# A minibinder against the molybdenum-pterin-binding protein mop

The target was the molybdenum-pterin-binding protein mop, or one domain of it.

Target sequence: MKLSARNALKGKVVDISKGQVVAKVKVDVGGQFITSLISIEAIEDLALKVGDDVSAIIKASEVIIGK

Its site centered on the strand residues V22, L37, I38 and S39. Beside them lay a loop, G19 to V21, and an acidic helix bearing E41 and D45. The binder had 87 residues and met this surface mainly through helices 1 and 4.

Starting sequence: SNNGILSAAVIDLMKEIVRKVVKMKSIKDMKNYIKKEMRKNGVDSKKIFDALFEAVKEIMANPKIKEDEEKELNIIELTYEKLKALQ

Predicted structure:
């Protein structure tokens, strides 16, 4: 996998909620959850299913720190 | 099914646009940002702009949709439905 992203969190897909053009994917990353919005085409290209082992990959610039 | 109403490239652009838009407070700023990003990326379609901006206005005004990710999903899906209705 050739990505320049600095945040890659290993996890498991626990839910996929499909719309007509986009899907919301919930990933369990060791007891916490990451939500991702991806195209239906990406779901098909990855053959993504609930239970799959995945990496949640996040650009550093997209991480917001709340306190 | 999408049936080619929105290309993968346009869907990806919309994802990036709405990610920023849902954090804005001014409808004027949202409109200007959408217009700028669509032109910058070569998406010169009045139909897509109108559908996206109308979807943004409707979802951002909906008090039942509070989370940014839900706003993003609903904006993109509603944009698709508005374009589909024009077929």

Every structure and binding outcome here was computed, not measured. Each mutant was made from, and compared with, the best sequence so far, called the working design.

## Around target V21 and V22

I11K replaced a helix 1 isoleucine that grazed target V21, V22 and S39. Predicted affinity was lower. The mutant could not be placed reliably, perhaps because a charge is poorly tolerated beside valines.

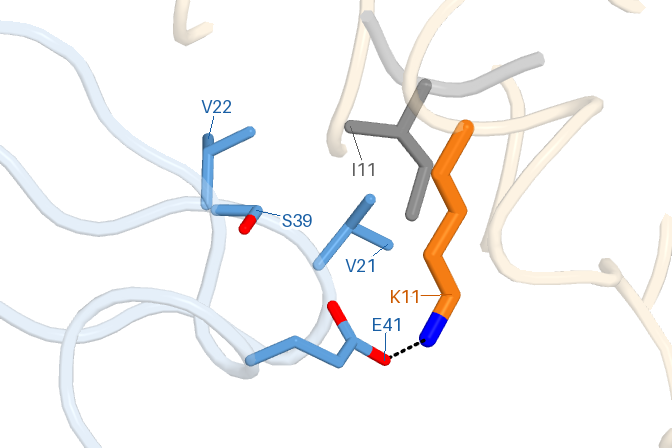
I11K near target V21, V22, S39 and E41, with the old side chain gray, the new one orange and target residues blue. Here and below, any dashes link polar atoms that lie close in one sampled model; the discussion ignores those that don't recur across predictions.

On helix 4, I76Q changed a residue resting against target V22. This was predicted to be strongly deleterious, and no dependable complex emerged. A polar amide was probably a poor substitute for hydrocarbon against valine.

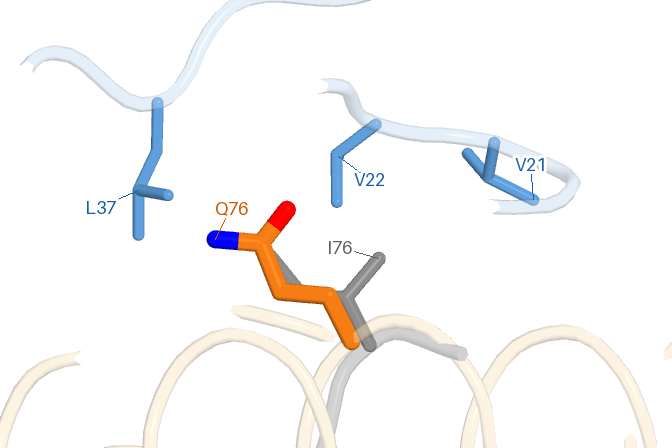
I76Q with target V21, V22 and L37.

E77Y exchanged a glutamate that lay against target G19, Q20 and V22 and hydrogen-bonded to the backbone of Q20, V21 and V22. It was predicted to impair binding severely. The binder's placement became uncertain, likely because tyrosine cannot gather backbone NH groups as a compact carboxylate can.

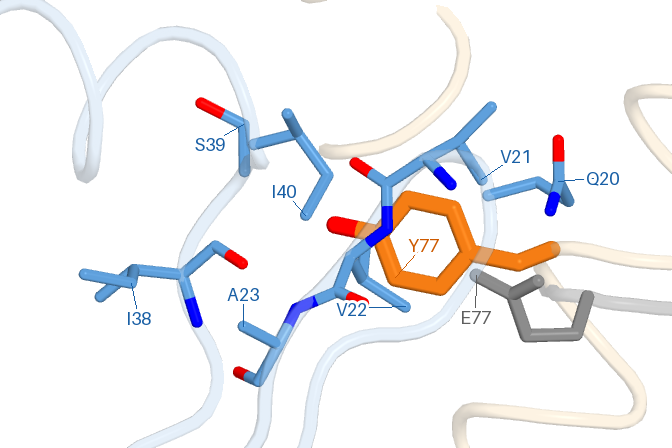
E77Y overlaid on the earlier pose, with target Q20 to A23 and I38 to I40.

## The rim of the interface

K20Y altered a helix 1 lysine with no persistent target contact. The replacement was predicted to be neutral and was not kept. Tyrosine found no lasting partner either.

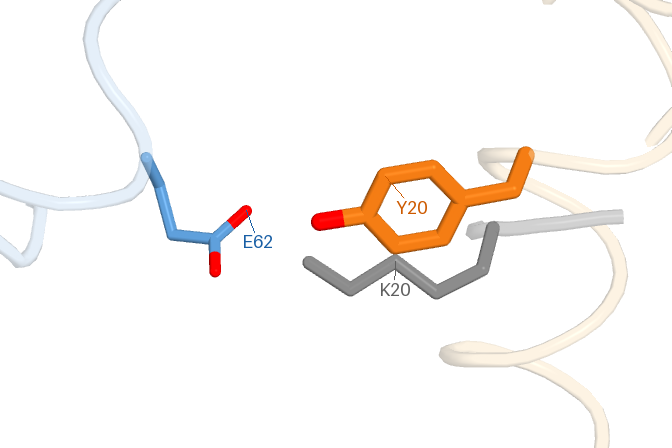
K20Y and target E62.

N2R lengthened a residue in the binder's N-terminal loop that touched target V21. Predicted affinity hardly moved, so N2 stayed. Arginine contacted target V21 and I40 and formed a salt bridge with E44, while binder E81 gained a hydrogen bond to target Q20. The cost of ordering and desolvating these side chains may have offset the gains.

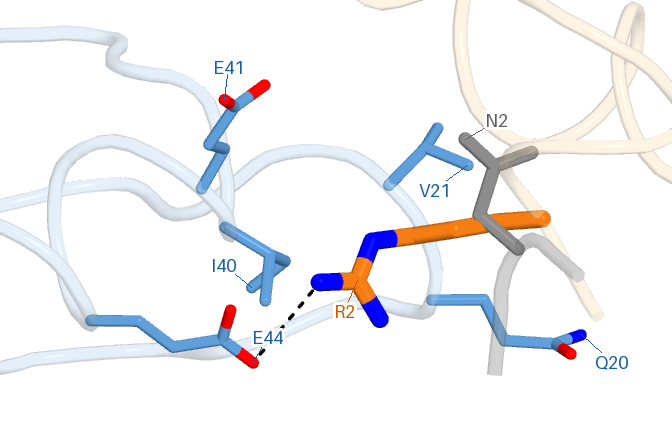
N2R among target Q20, V21, I40, E41 and E44.

Y80D removed a helix 4 ring that leaned on target Q20 and V21. The change was predicted to be harmful. No trustworthy arrangement resulted; a short, charged aspartate presumably could not cover the loop as the ring had.

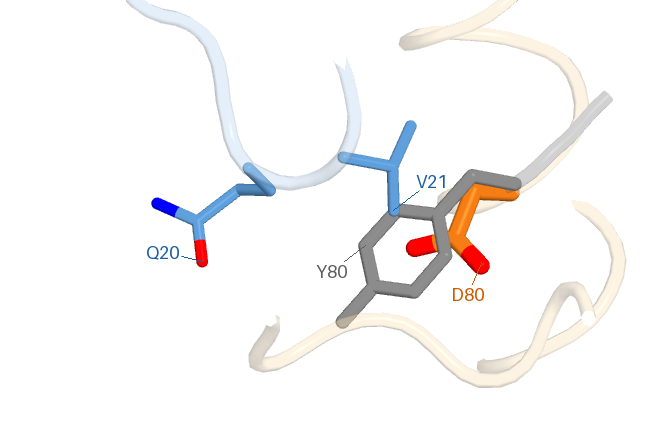
Y80D beside target Q20 and V21.

K20H again replaced the binder lysine that lacked a regular partner. It was predicted to be harmless, without benefit, and was set aside. Histidine also stayed free of the target, which probably explained the indifference.

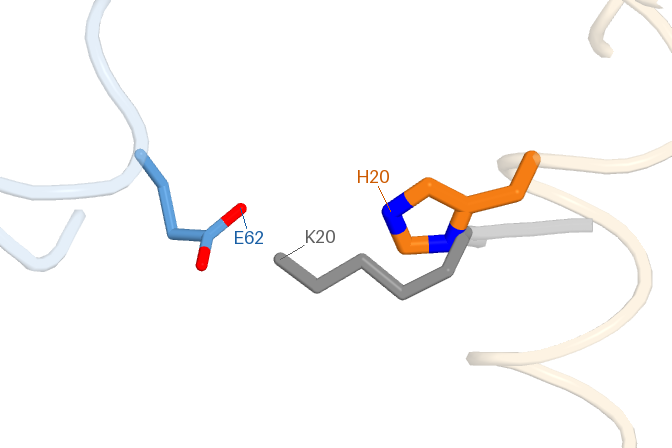
K20H and target E62.

Next door, R19H changed an arginine that only brushed target E62. Predicted affinity was about the same, and R19 remained. Histidine hydrogen-bonded to E62, possibly an even trade for arginine's loose electrostatic attraction.

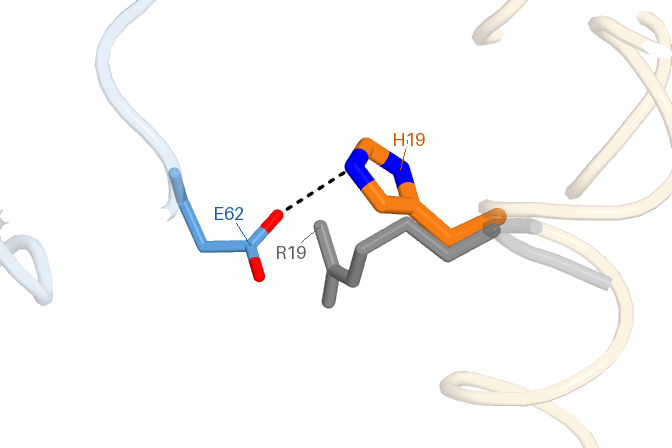
R19H near target E62.

## The central strands and their surroundings

K15I replaced a helix 1 lysine that lay on target L37 and hydrogen-bonded to its backbone. Predicted affinity was much higher, and this mutant became the working design. Isoleucine gave up the hydrogen bond but nestled against target V22, L37 and I38, while binder I11 settled onto target S39. A branched hydrocarbon apparently suited this nonpolar patch far better than a charge.

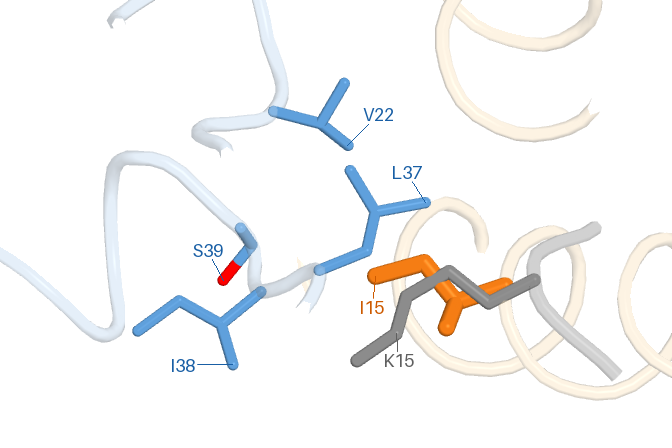
K15I with target V22, L37, I38 and S39.

Y80L put leucine in place of the tyrosine covering target Q20 and V21. It was predicted to impair binding. Leucine kept both partners, binder S1 gained a backbone hydrogen bond to target Q20, and binder I15 and L73 gained contact with target S39 and K24, respectively, but binder I11 lost S39. These shifts did not clearly explain the loss; together with Y80D, the result suggested that the broad ring mattered.

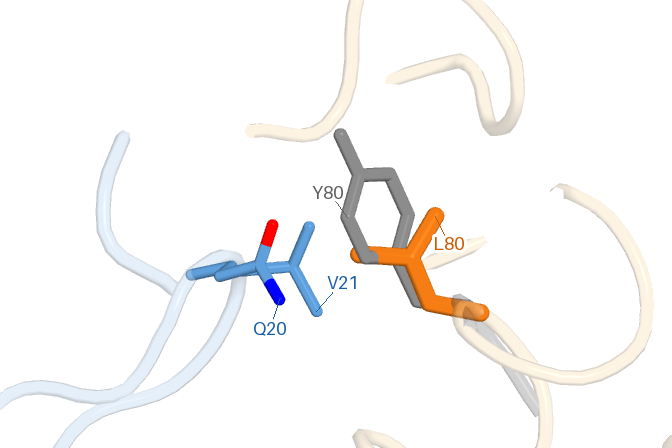
Y80L beside target Q20 and V21.

K25S shortened a binder loop residue that had no stable hold on the target. The predicted effect was neutral, and lysine was retained. Serine was equally uninvolved, and a salt bridge appearing between binder E70 and target K24 brought no evident advantage.

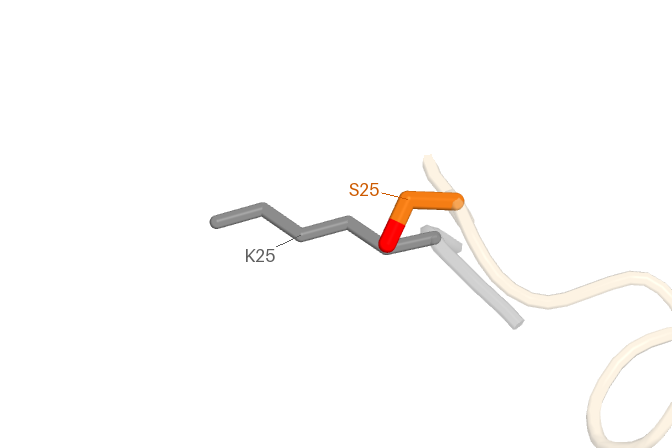
K25S, with no target residue near enough to draw.

A8R enlarged a helix 1 alanine that touched target E41. It was predicted to be beneficial and joined K15I in the working design. Arginine lay along target E41 and A42 and formed a salt bridge with D45. Its reach and positive charge likely complemented this acidic helix.

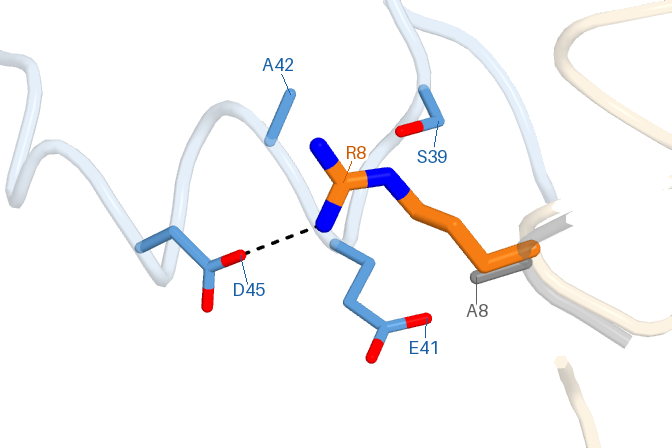
A8R with target S39, E41, A42 and D45.

## Around target L37

I15V trimmed one carbon from the isoleucine contacting target V22, L37 and I38. Predicted affinity was far lower, and the complex could not be modelled with confidence. Valine may have been too short to fill the patch, implying that fit mattered as well as hydrophobicity.

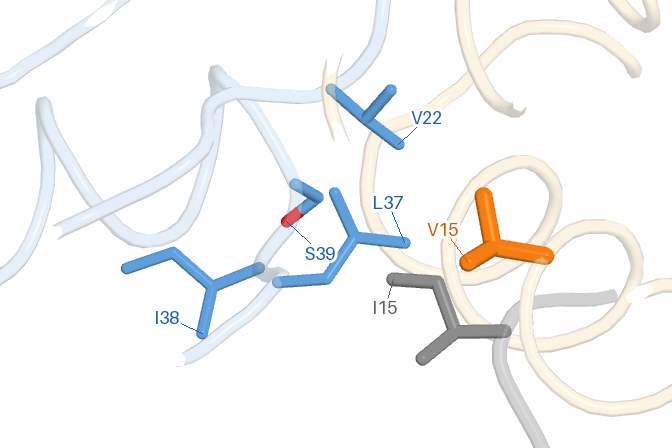
I15V overlaid on the earlier pose, with target V22, L37, I38 and S39.

R19N shortened the arginine that skimmed target E62. The replacement was predicted to be very harmful. Asparagine only grazed target L37. Binder E69 left target T35 and gained a backbone hydrogen bond with target K24, and binder E81 bonded to target Q20. Losing the approach to E62, which histidine had preserved in an earlier background, may have contributed, but the contacts did not explain so large a drop.

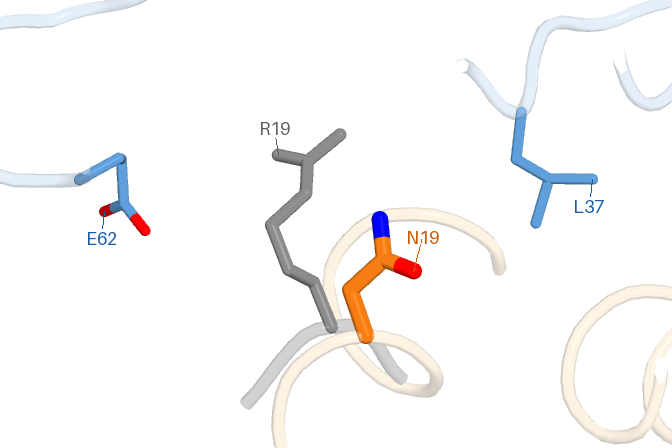
R19N with target L37 and E62.

On helix 4, E72A truncated a glutamate in marginal contact with target L37. It was predicted to impair binding greatly, and no reliable pose was found. That faint contact could not account for the effect, so an indirect role was possible.

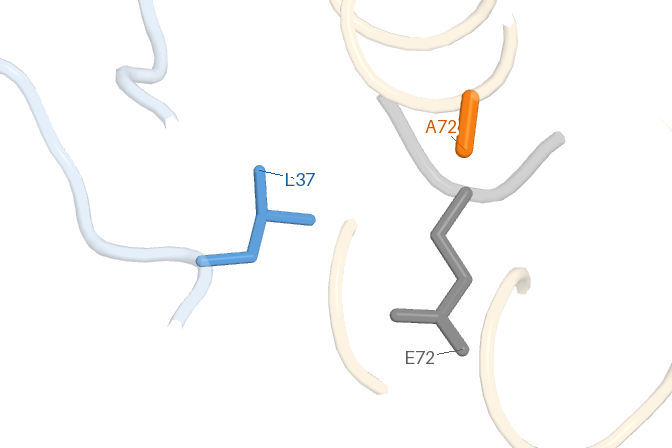
E72A overlaid on the earlier pose, beside target L37.

## Helix 4 along the K18 to K24 segment

L73F introduced a ring where leucine, in the working design, rested on target L37. This was predicted to improve binding and was carried forward. Phenylalanine kept L37 and also reached target K18, G19, V22 and K24. Its larger face probably covered both the nonpolar center and the hydrocarbon stems of the lysines.

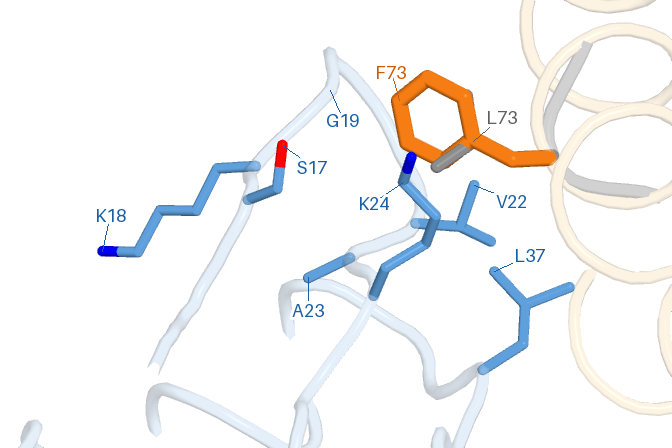
L73F among target K18, G19, V22, K24 and L37.

E70D shortened the binder glutamate that formed a salt bridge with target K24. Predicted affinity was essentially unchanged, and E70 stayed. Aspartate preserved the bridge, suggesting that the flexible lysine could accommodate either length.

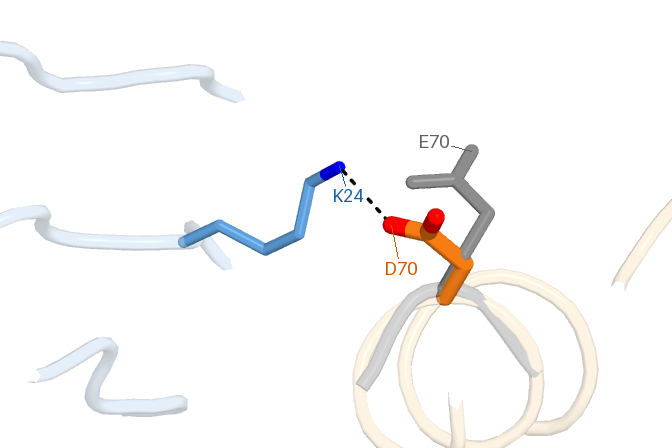
E70D and target K24.

E81H replaced a glutamate lightly touching target Q20. It was predicted to be neutral and was not adopted. Histidine made no sustained contact, so the original touch had probably contributed little.

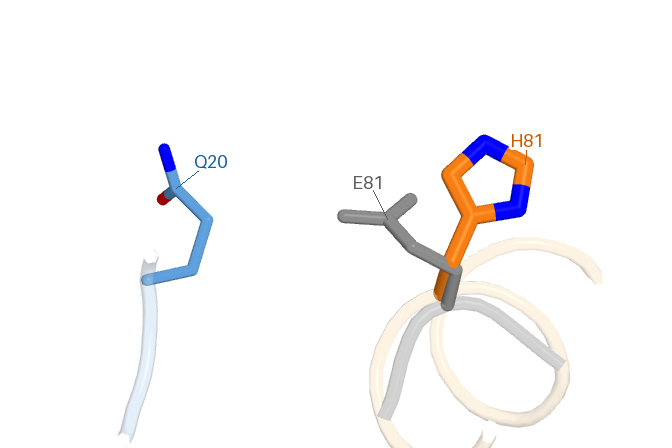
E81H and target Q20.

## The whole interface

The best design was A8R/K15I/L73F, with far higher predicted affinity than the start and a confidently modelled interface.

Final sequence: SNNGILSRAVIDLMIEIVRKVVKMKSIKDMKNYIKKEMRKNGVDSKKIFDALFEAVKEIMANPKIKEDEEKEFNIIELTYEKLKALQ

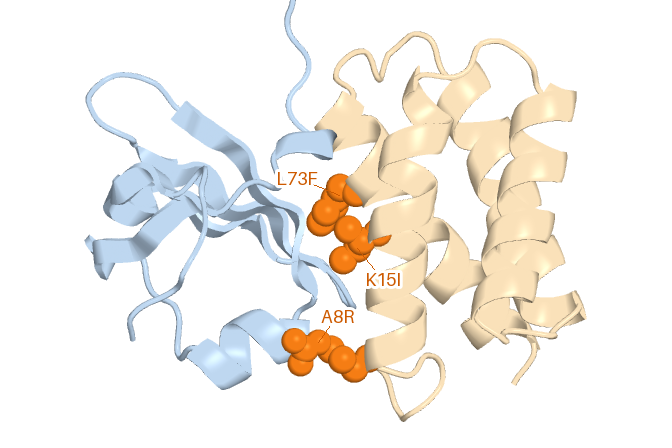
The final complex, with the target pale blue, the binder pale orange and the A8R/K15I/L73F side chains as orange spheres.

The predictions favored well-fitted nonpolar side chains over target V21, V22, L37 and I38: isoleucine at binder positions 11, 15 and 76, and phenylalanine at 73. Around this core they favored binder E77 to hydrogen-bond the target's Q20 to V22 backbone, the ring of Y80 over its loop, and R8 toward its acidic helix.

Binder positions 2, 20, 25, 70 and 81 tolerated the replacements tried, although binder K20 did pair with target E62 in the final model. Extra polar contacts at the rim did not reliably raise predicted affinity. The predictions argued against lysine at binder 11 or 15, the smaller valine at 15, a polar residue at 76, and losing the carboxylate at 77 or the ring at 80. They also disfavored R19N and E72A, so sparse contact alone did not make a residue safe to replace.